The target was the AP complex mu/sigma subunit domain-containing protein from Pleistophoridae.

Target sequence: MINTIFLCNPEGEYRIKRSFTLEKIDLRSAFKTKLALRNFFRFEGKLYVVKTYKLIKIVFVVENENPFITFYYIDSLFQLLNAYFSGFSESNLIYNYEEAYYMLDSMFLDGKLIQNNRELILDNTKAFFRRKRAQKS

Starting minibinder sequence: LALLKKMLPELLEQLFADRRAMAKVAKAIEEQGSENTPEVKKLKKEAAEIRKELDKMLAAYQAENAKN

All structures and effects on binding described here were computed predictions, not measurements.

## Mutant 1: position 16

The first substitution was F to R at position 16, in the binder's first helix, where phenylalanine packed against the target's Y102. Binding after the change was predicted to be weaker than in the starting design, which was retained. Arginine only grazed target residues Y102 and F128, suggesting that a flexible, charged chain replaced the aromatic ring poorly.

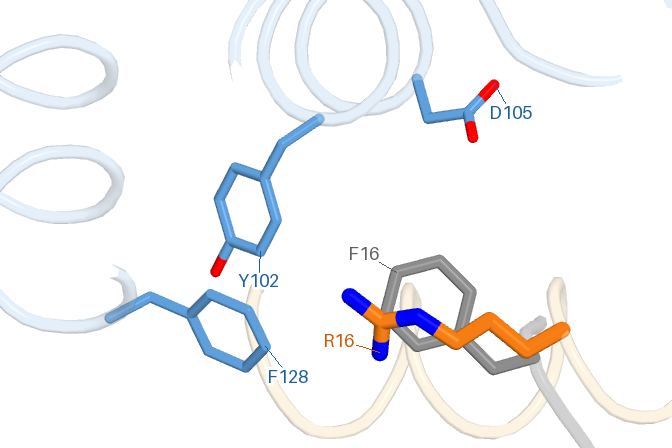
F to R at position 16 with target Y102, D105 and F128, showing the old side chain in gray, the new in orange and the target's residues in blue. Here and below, any dashes link polar atoms that lie close in one sampled model; the text follows the consensus of the predictions, so the two can differ.

## Mutant 2: position 12

L to V at position 12 shortened a first-helix side chain that lay against target Y102, D105 and S106. The predicted outcome for engagement of the target was a large loss. No reliable binding arrangement emerged, so the cause was uncertain, although valine's shorter reach and lower helix propensity were plausible factors.

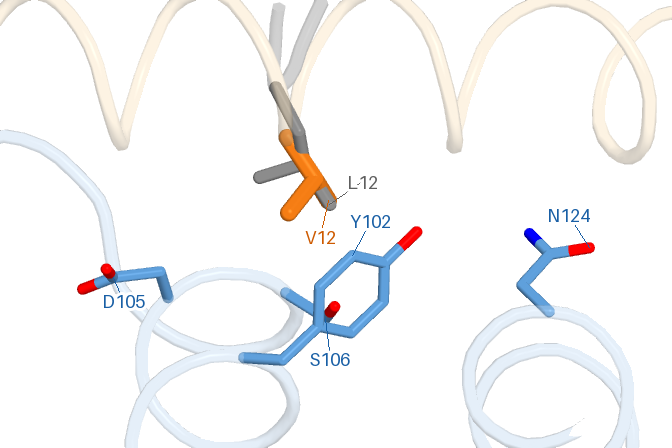
L to V at position 12, with target Y102, D105, S106 and N124.

## Mutant 3: position 9

P to Q at position 9 replaced a first-helix proline that rested on the target's N124. Predicted binding improved over the starting design, and this mutant became the best design so far.

Glutamine itself only brushed target Y102, N124 and R131. The binder's L8 lost its packing on target N124, but its K5 gained a backbone hydrogen bond to that residue, plus packing and a salt bridge with target D123. Proline lacks the amide hydrogen that helices use for hydrogen bonding, so its removal may have let this stretch settle better.

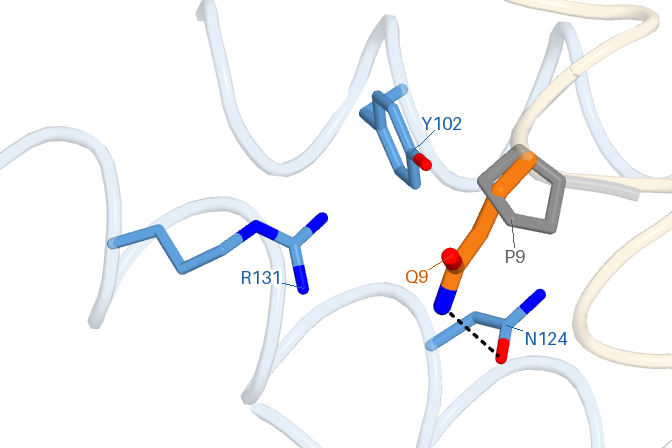
P to Q at position 9, with target Y102, N124 and R131.

## Mutant 4: position 16

F to R at position 16 was next made alongside Q9, again removing the ring that met target Y102. As a result, much predicted affinity was lost relative to the best design so far. The mutant could not be placed on the target with confidence, consistent with a need for nonpolar packing here.

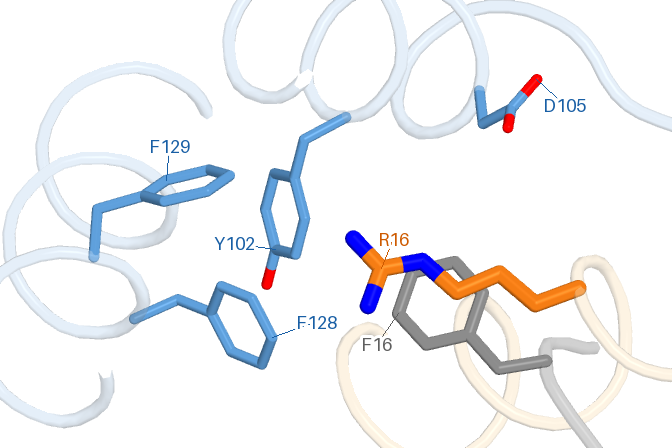
F to R at position 16, with target Y102, D105, F128 and F129.

## Mutant 5: position 18

D to Y at position 18 changed a first-helix residue that had no persistent contact with the target. The substitution made predicted binding stronger, and Y18 joined Q9 in the best design so far. Tyrosine made no lasting contact either, so the contacts did not explain the gain.

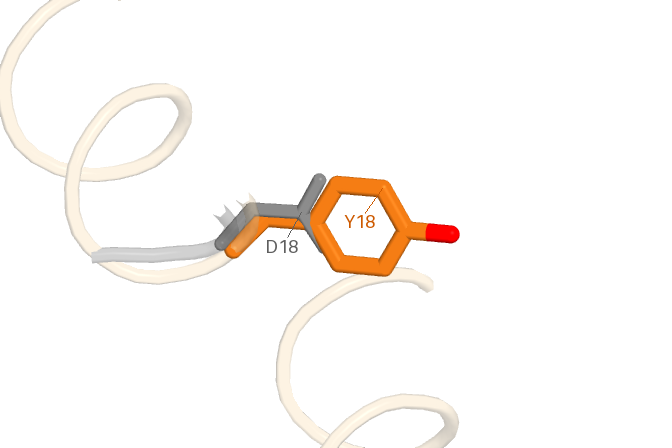
D to Y at position 18, with no target residue close enough to be drawn.

## Mutant 6: position 12

L to V at position 12 was tested in the design carrying Q9 and Y18, where leucine still touched target Y102, D105 and S106. Binding after the substitution was predicted to be far weaker than in that design.

Valine kept the same partners. Elsewhere, binder L8 gained packing on target S106 and Q115, and binder L15 on target L109, while binder N65 lost its hydrogen bond to target Q115. The shorter side chain may have reached the same surface only through a less favorable overall fit.

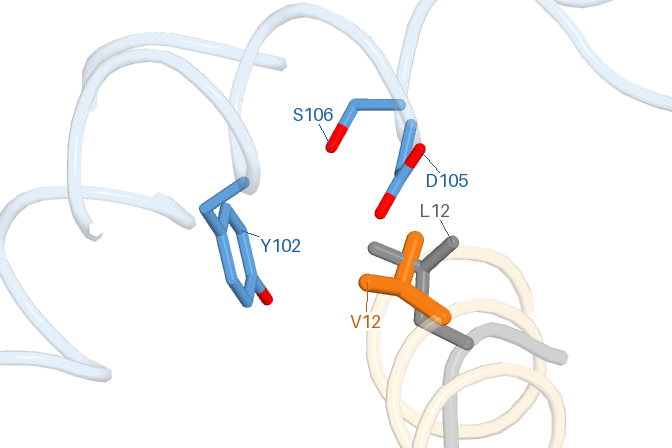
L to V at position 12, with target Y102, D105 and S106.

## Mutant 7: position 15

L to G at position 15 removed a first-helix side chain that packed on target D105. The computed outcome for target engagement was a large loss. Glycine made no stable contact, and despite some new packing elsewhere, binder K5, L12 and F16 stopped packing on target D123, S106 and Y102, respectively. Glycine probably both left a gap and loosened the helix.

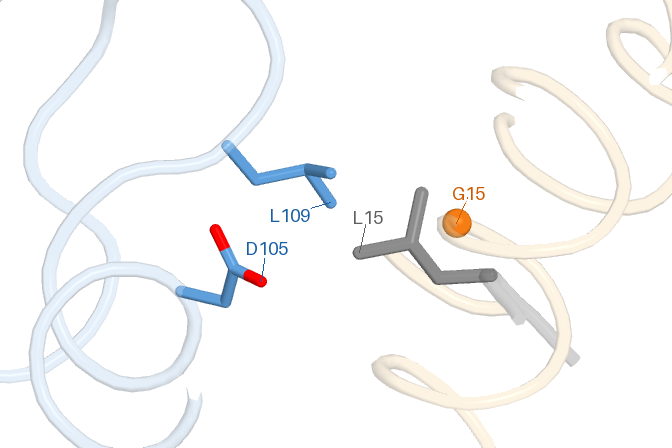
L to G at position 15, with target D105 and L109.

## Mutant 8: position 12

L to I at position 12 exchanged the leucine against target Y102, D105 and S106 for its isomer. Predicted binding deteriorated versus the best design so far, though less than with valine. Isoleucine retained target Y102 and S106 but lost D105. Since size was unchanged, shape probably mattered: isoleucine, like valine, branches close to the backbone.

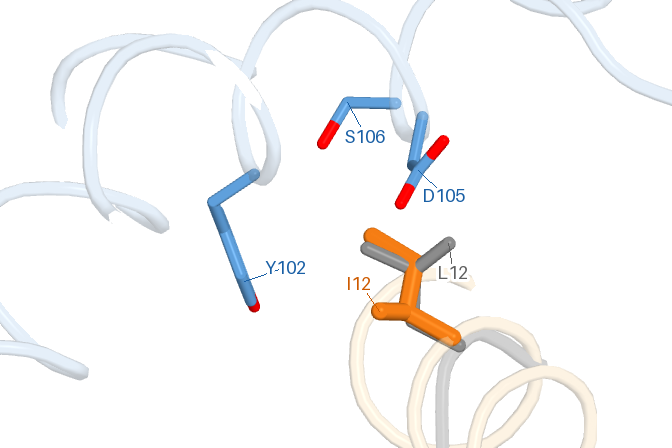
L to I at position 12, with target Y102, D105 and S106.

## Mutant 9: position 19

R to Q at position 19 neutralized a first-helix arginine that formed a salt bridge with target D105 and packed against the like-charged target R18. As a result, predicted affinity fell sharply. Glutamine made only glancing contact with either residue. The salt bridge and packing had apparently outweighed any repulsion between the arginines.

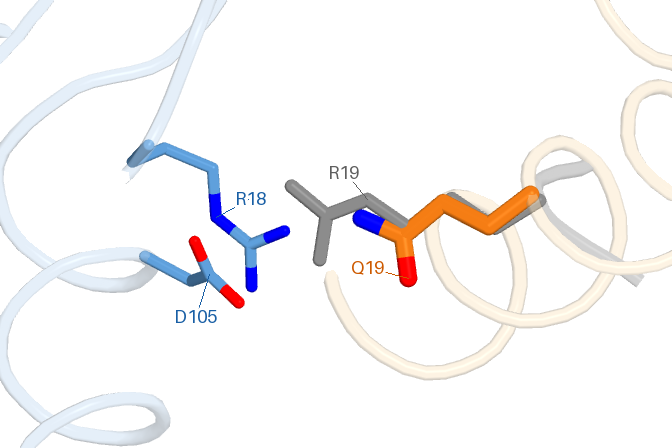
R to Q at position 19, with target R18 and D105.

## Mutant 10: position 12

L to Y at position 12 put an aromatic ring in place of the leucine that met target Y102, D105 and S106. This made predicted binding much weaker, and no dependable model of the complex resulted. Together with valine and isoleucine, tyrosine suggested a site closely matched to leucine's size and shape.

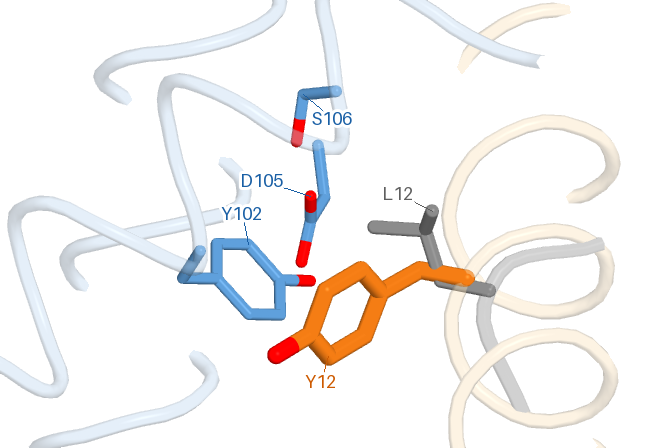
L to Y at position 12, with target Y102, D105 and S106.

## Mutant 11: position 51

R to I at position 51, in the binder's second helix, removed a salt bridge with target D110. Binding after the substitution was predicted to be far weaker. Isoleucine had no sustained contact with the target. Binder D55 no longer sat near the like-charged target D110, and binder L8, L15 and L58 gained packing, but these changes apparently could not replace the charge pair.

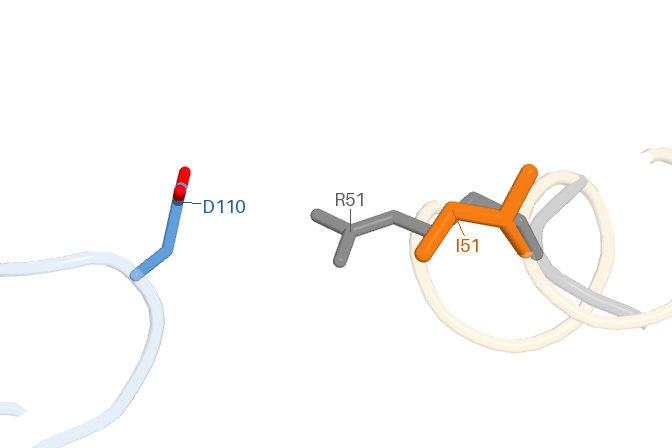
R to I at position 51, with target D110.

## Mutant 12: position 8

L to F at position 8 enlarged a first-helix residue that lightly touched target S106, I114, Q115, L120 and N124. The predicted outcome for engagement was a large loss. With no trustworthy placement of the binder, crowding by the rigid ring was only a possible explanation.

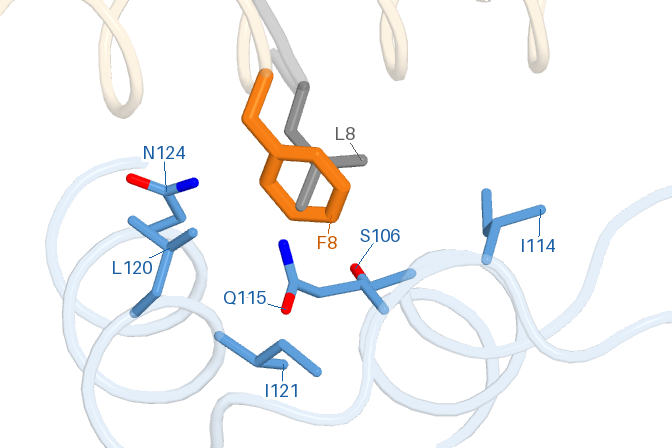
L to F at position 8, with target S106, I114, Q115, L120, I121 and N124.

## Mutant 13: position 51

R to W at position 51 replaced the arginine paired with target D110 by a large aromatic residue. Predicted binding deteriorated versus the best design so far, though less than with isoleucine. Tryptophan packed on target D110, binder L58 gained packing on target I114, and binder D55 was again no longer near target D110. Packing seemed to make up only partly for the missing positive charge.

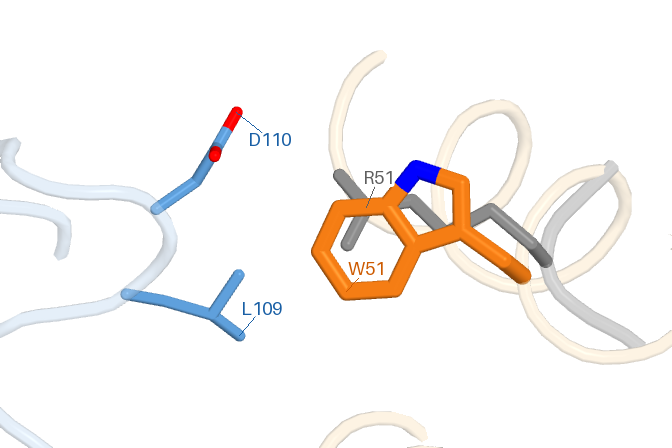
R to W at position 51, with target L109 and D110.

## Mutant 14: position 8

L to W at position 8 introduced the largest side chain where leucine had skimmed target S106, I114, Q115, L120 and N124. As a result, much predicted affinity was lost.

Tryptophan packed on all of these except N124, but the binder shifted. Binder L15 and Y18 gained packing on target L109, and binder F16 on target D105, while binder L1 and L4 left target L120 and binder K5 stopped packing on target D123. The ring had probably made room for itself by displacing the start of the helix.

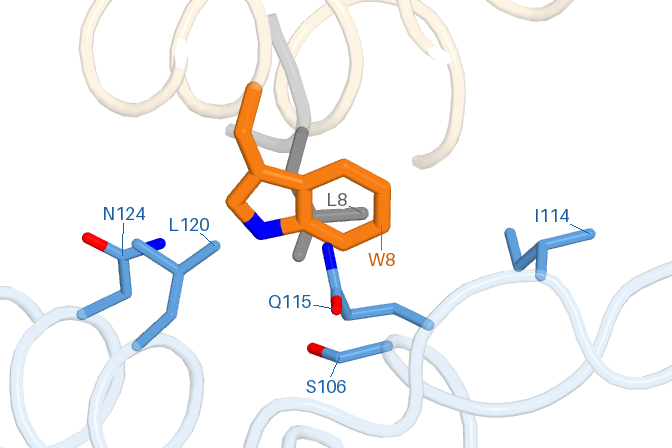
L to W at position 8, with target S106, I114, Q115, L120 and N124.

## Mutant 15: position 9

Q to I at position 9 replaced a glutamine that, in the best design so far, both packed on and hydrogen-bonded to target N124. The substitution made little difference to predicted binding, and Q9 stayed. Isoleucine kept the packing without the hydrogen bond, suggesting that the earlier gain owed more to removing proline than to glutamine's polar group.

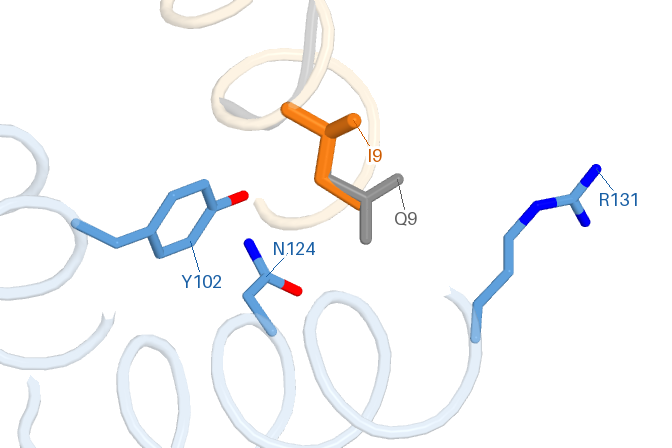
Q to I at position 9, with target Y102, N124 and R131.

## Mutant 16: position 8

L to S at position 8 put a small polar residue where leucine lay loosely against target S106, I114, Q115, L120 and N124. Binding afterward was predicted to be far weaker, and the binder's position was uncertain. Since shrinking this residue also hurt, leucine probably supplied useful nonpolar bulk despite its light contacts.

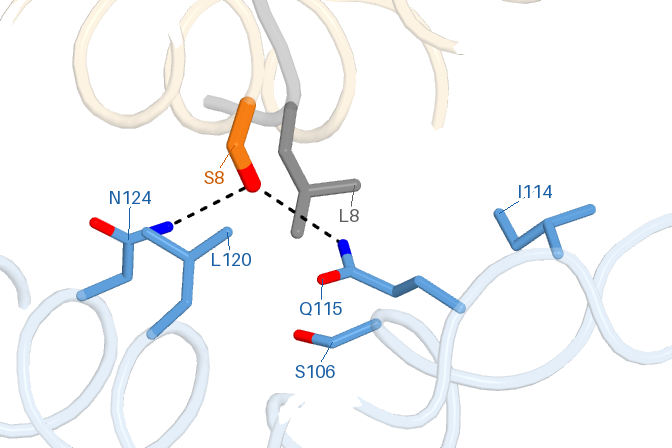
L to S at position 8, with target S106, I114, Q115, L120 and N124.

## Mutant 17: position 8

L to Y at position 8 brought a hydroxyl-bearing ring to the site bordered by target S106, I114, Q115, L120 and N124. The computed outcome for engagement was a large loss. No convincing bound arrangement appeared, which fitted the idea that this site had too little room for an aromatic residue.

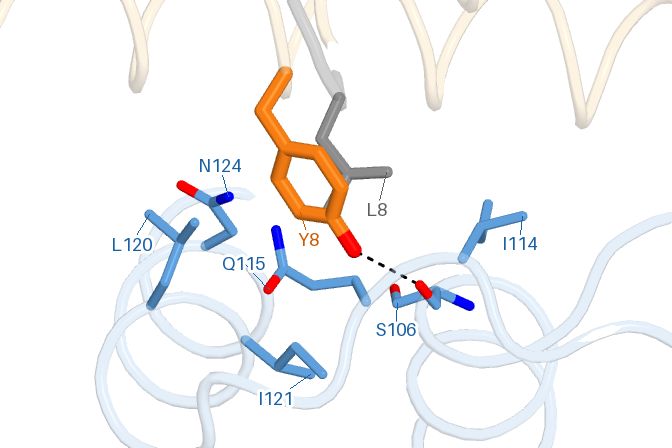
L to Y at position 8, with target S106, I114, Q115, L120, I121 and N124.

## Mutant 18: position 5

K to V at position 5 replaced a first-helix lysine that packed on target L120, D123 and N124, with a salt bridge to D123 and a backbone hydrogen bond to N124. Predicted binding deteriorated versus the best design so far. Valine still packed on target L120 and N124, and binder L8 gained packing on target S106, but both polar interactions disappeared. Valine presumably lacked the reach and charge to engage target D123.

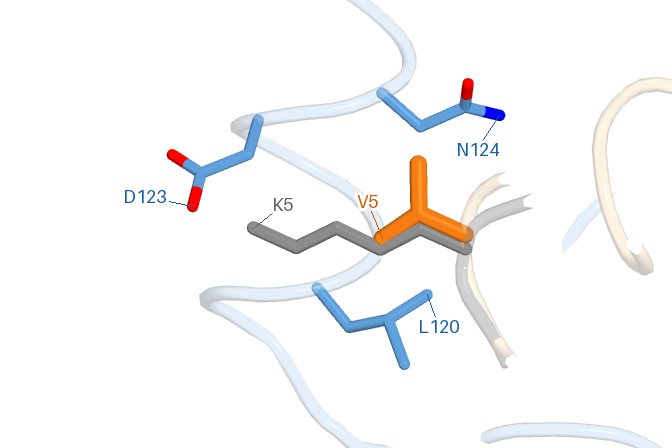
K to V at position 5, with target L120, D123 and N124.

## What the predictions favored

The best design overall was mutant 5, which was predicted to bind more strongly than the start. It carried only P to Q at position 9 and D to Y at position 18, and its interface was modelled with confidence.

Final sequence: LALLKKMLQELLEQLFAYRRAMAKVAKAIEEQGSENTPEVKKLKKEAAEIRKELDKMLAAYQAENAKN

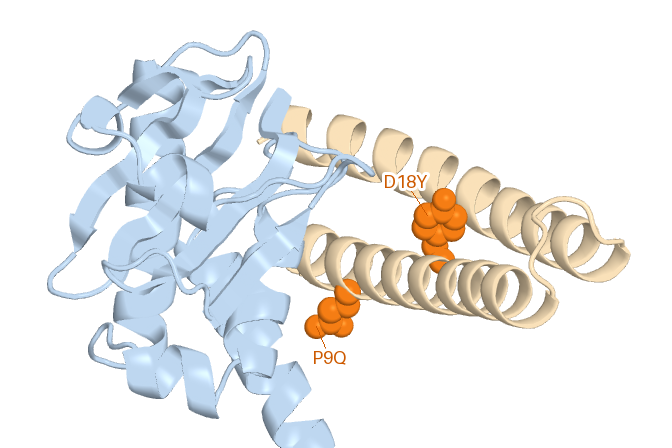
The whole final complex, with the target in pale blue, the binder in pale orange and the side chains that differ from the start as orange spheres.

The predictions favored a nonpolar face on the binder's first helix: L8 near target I114 and L120, L12 against target Y102, D105 and S106, L15 on target D105, and F16 on target Y102. They also favored long, positively charged side chains facing the target's aspartates, with binder K5, R19 and R51 paired to D123, D105 and D110, respectively.

Position 9 accepted glutamine or isoleucine, and tyrosine was preferred to aspartate at position 18 for reasons that remained unclear. Binder L1 and L4 on target L120, binder L11 on target L109, and hydrogen bonds from binder Y61 and N65 to target Q115 rounded out the interface, but were never varied.

The predictions argued against aromatic rings or serine at position 8, proline at 9, valine, isoleucine or tyrosine at 12, glycine at 15, arginine at 16, and giving up the positive charge at 5, 19 or 51.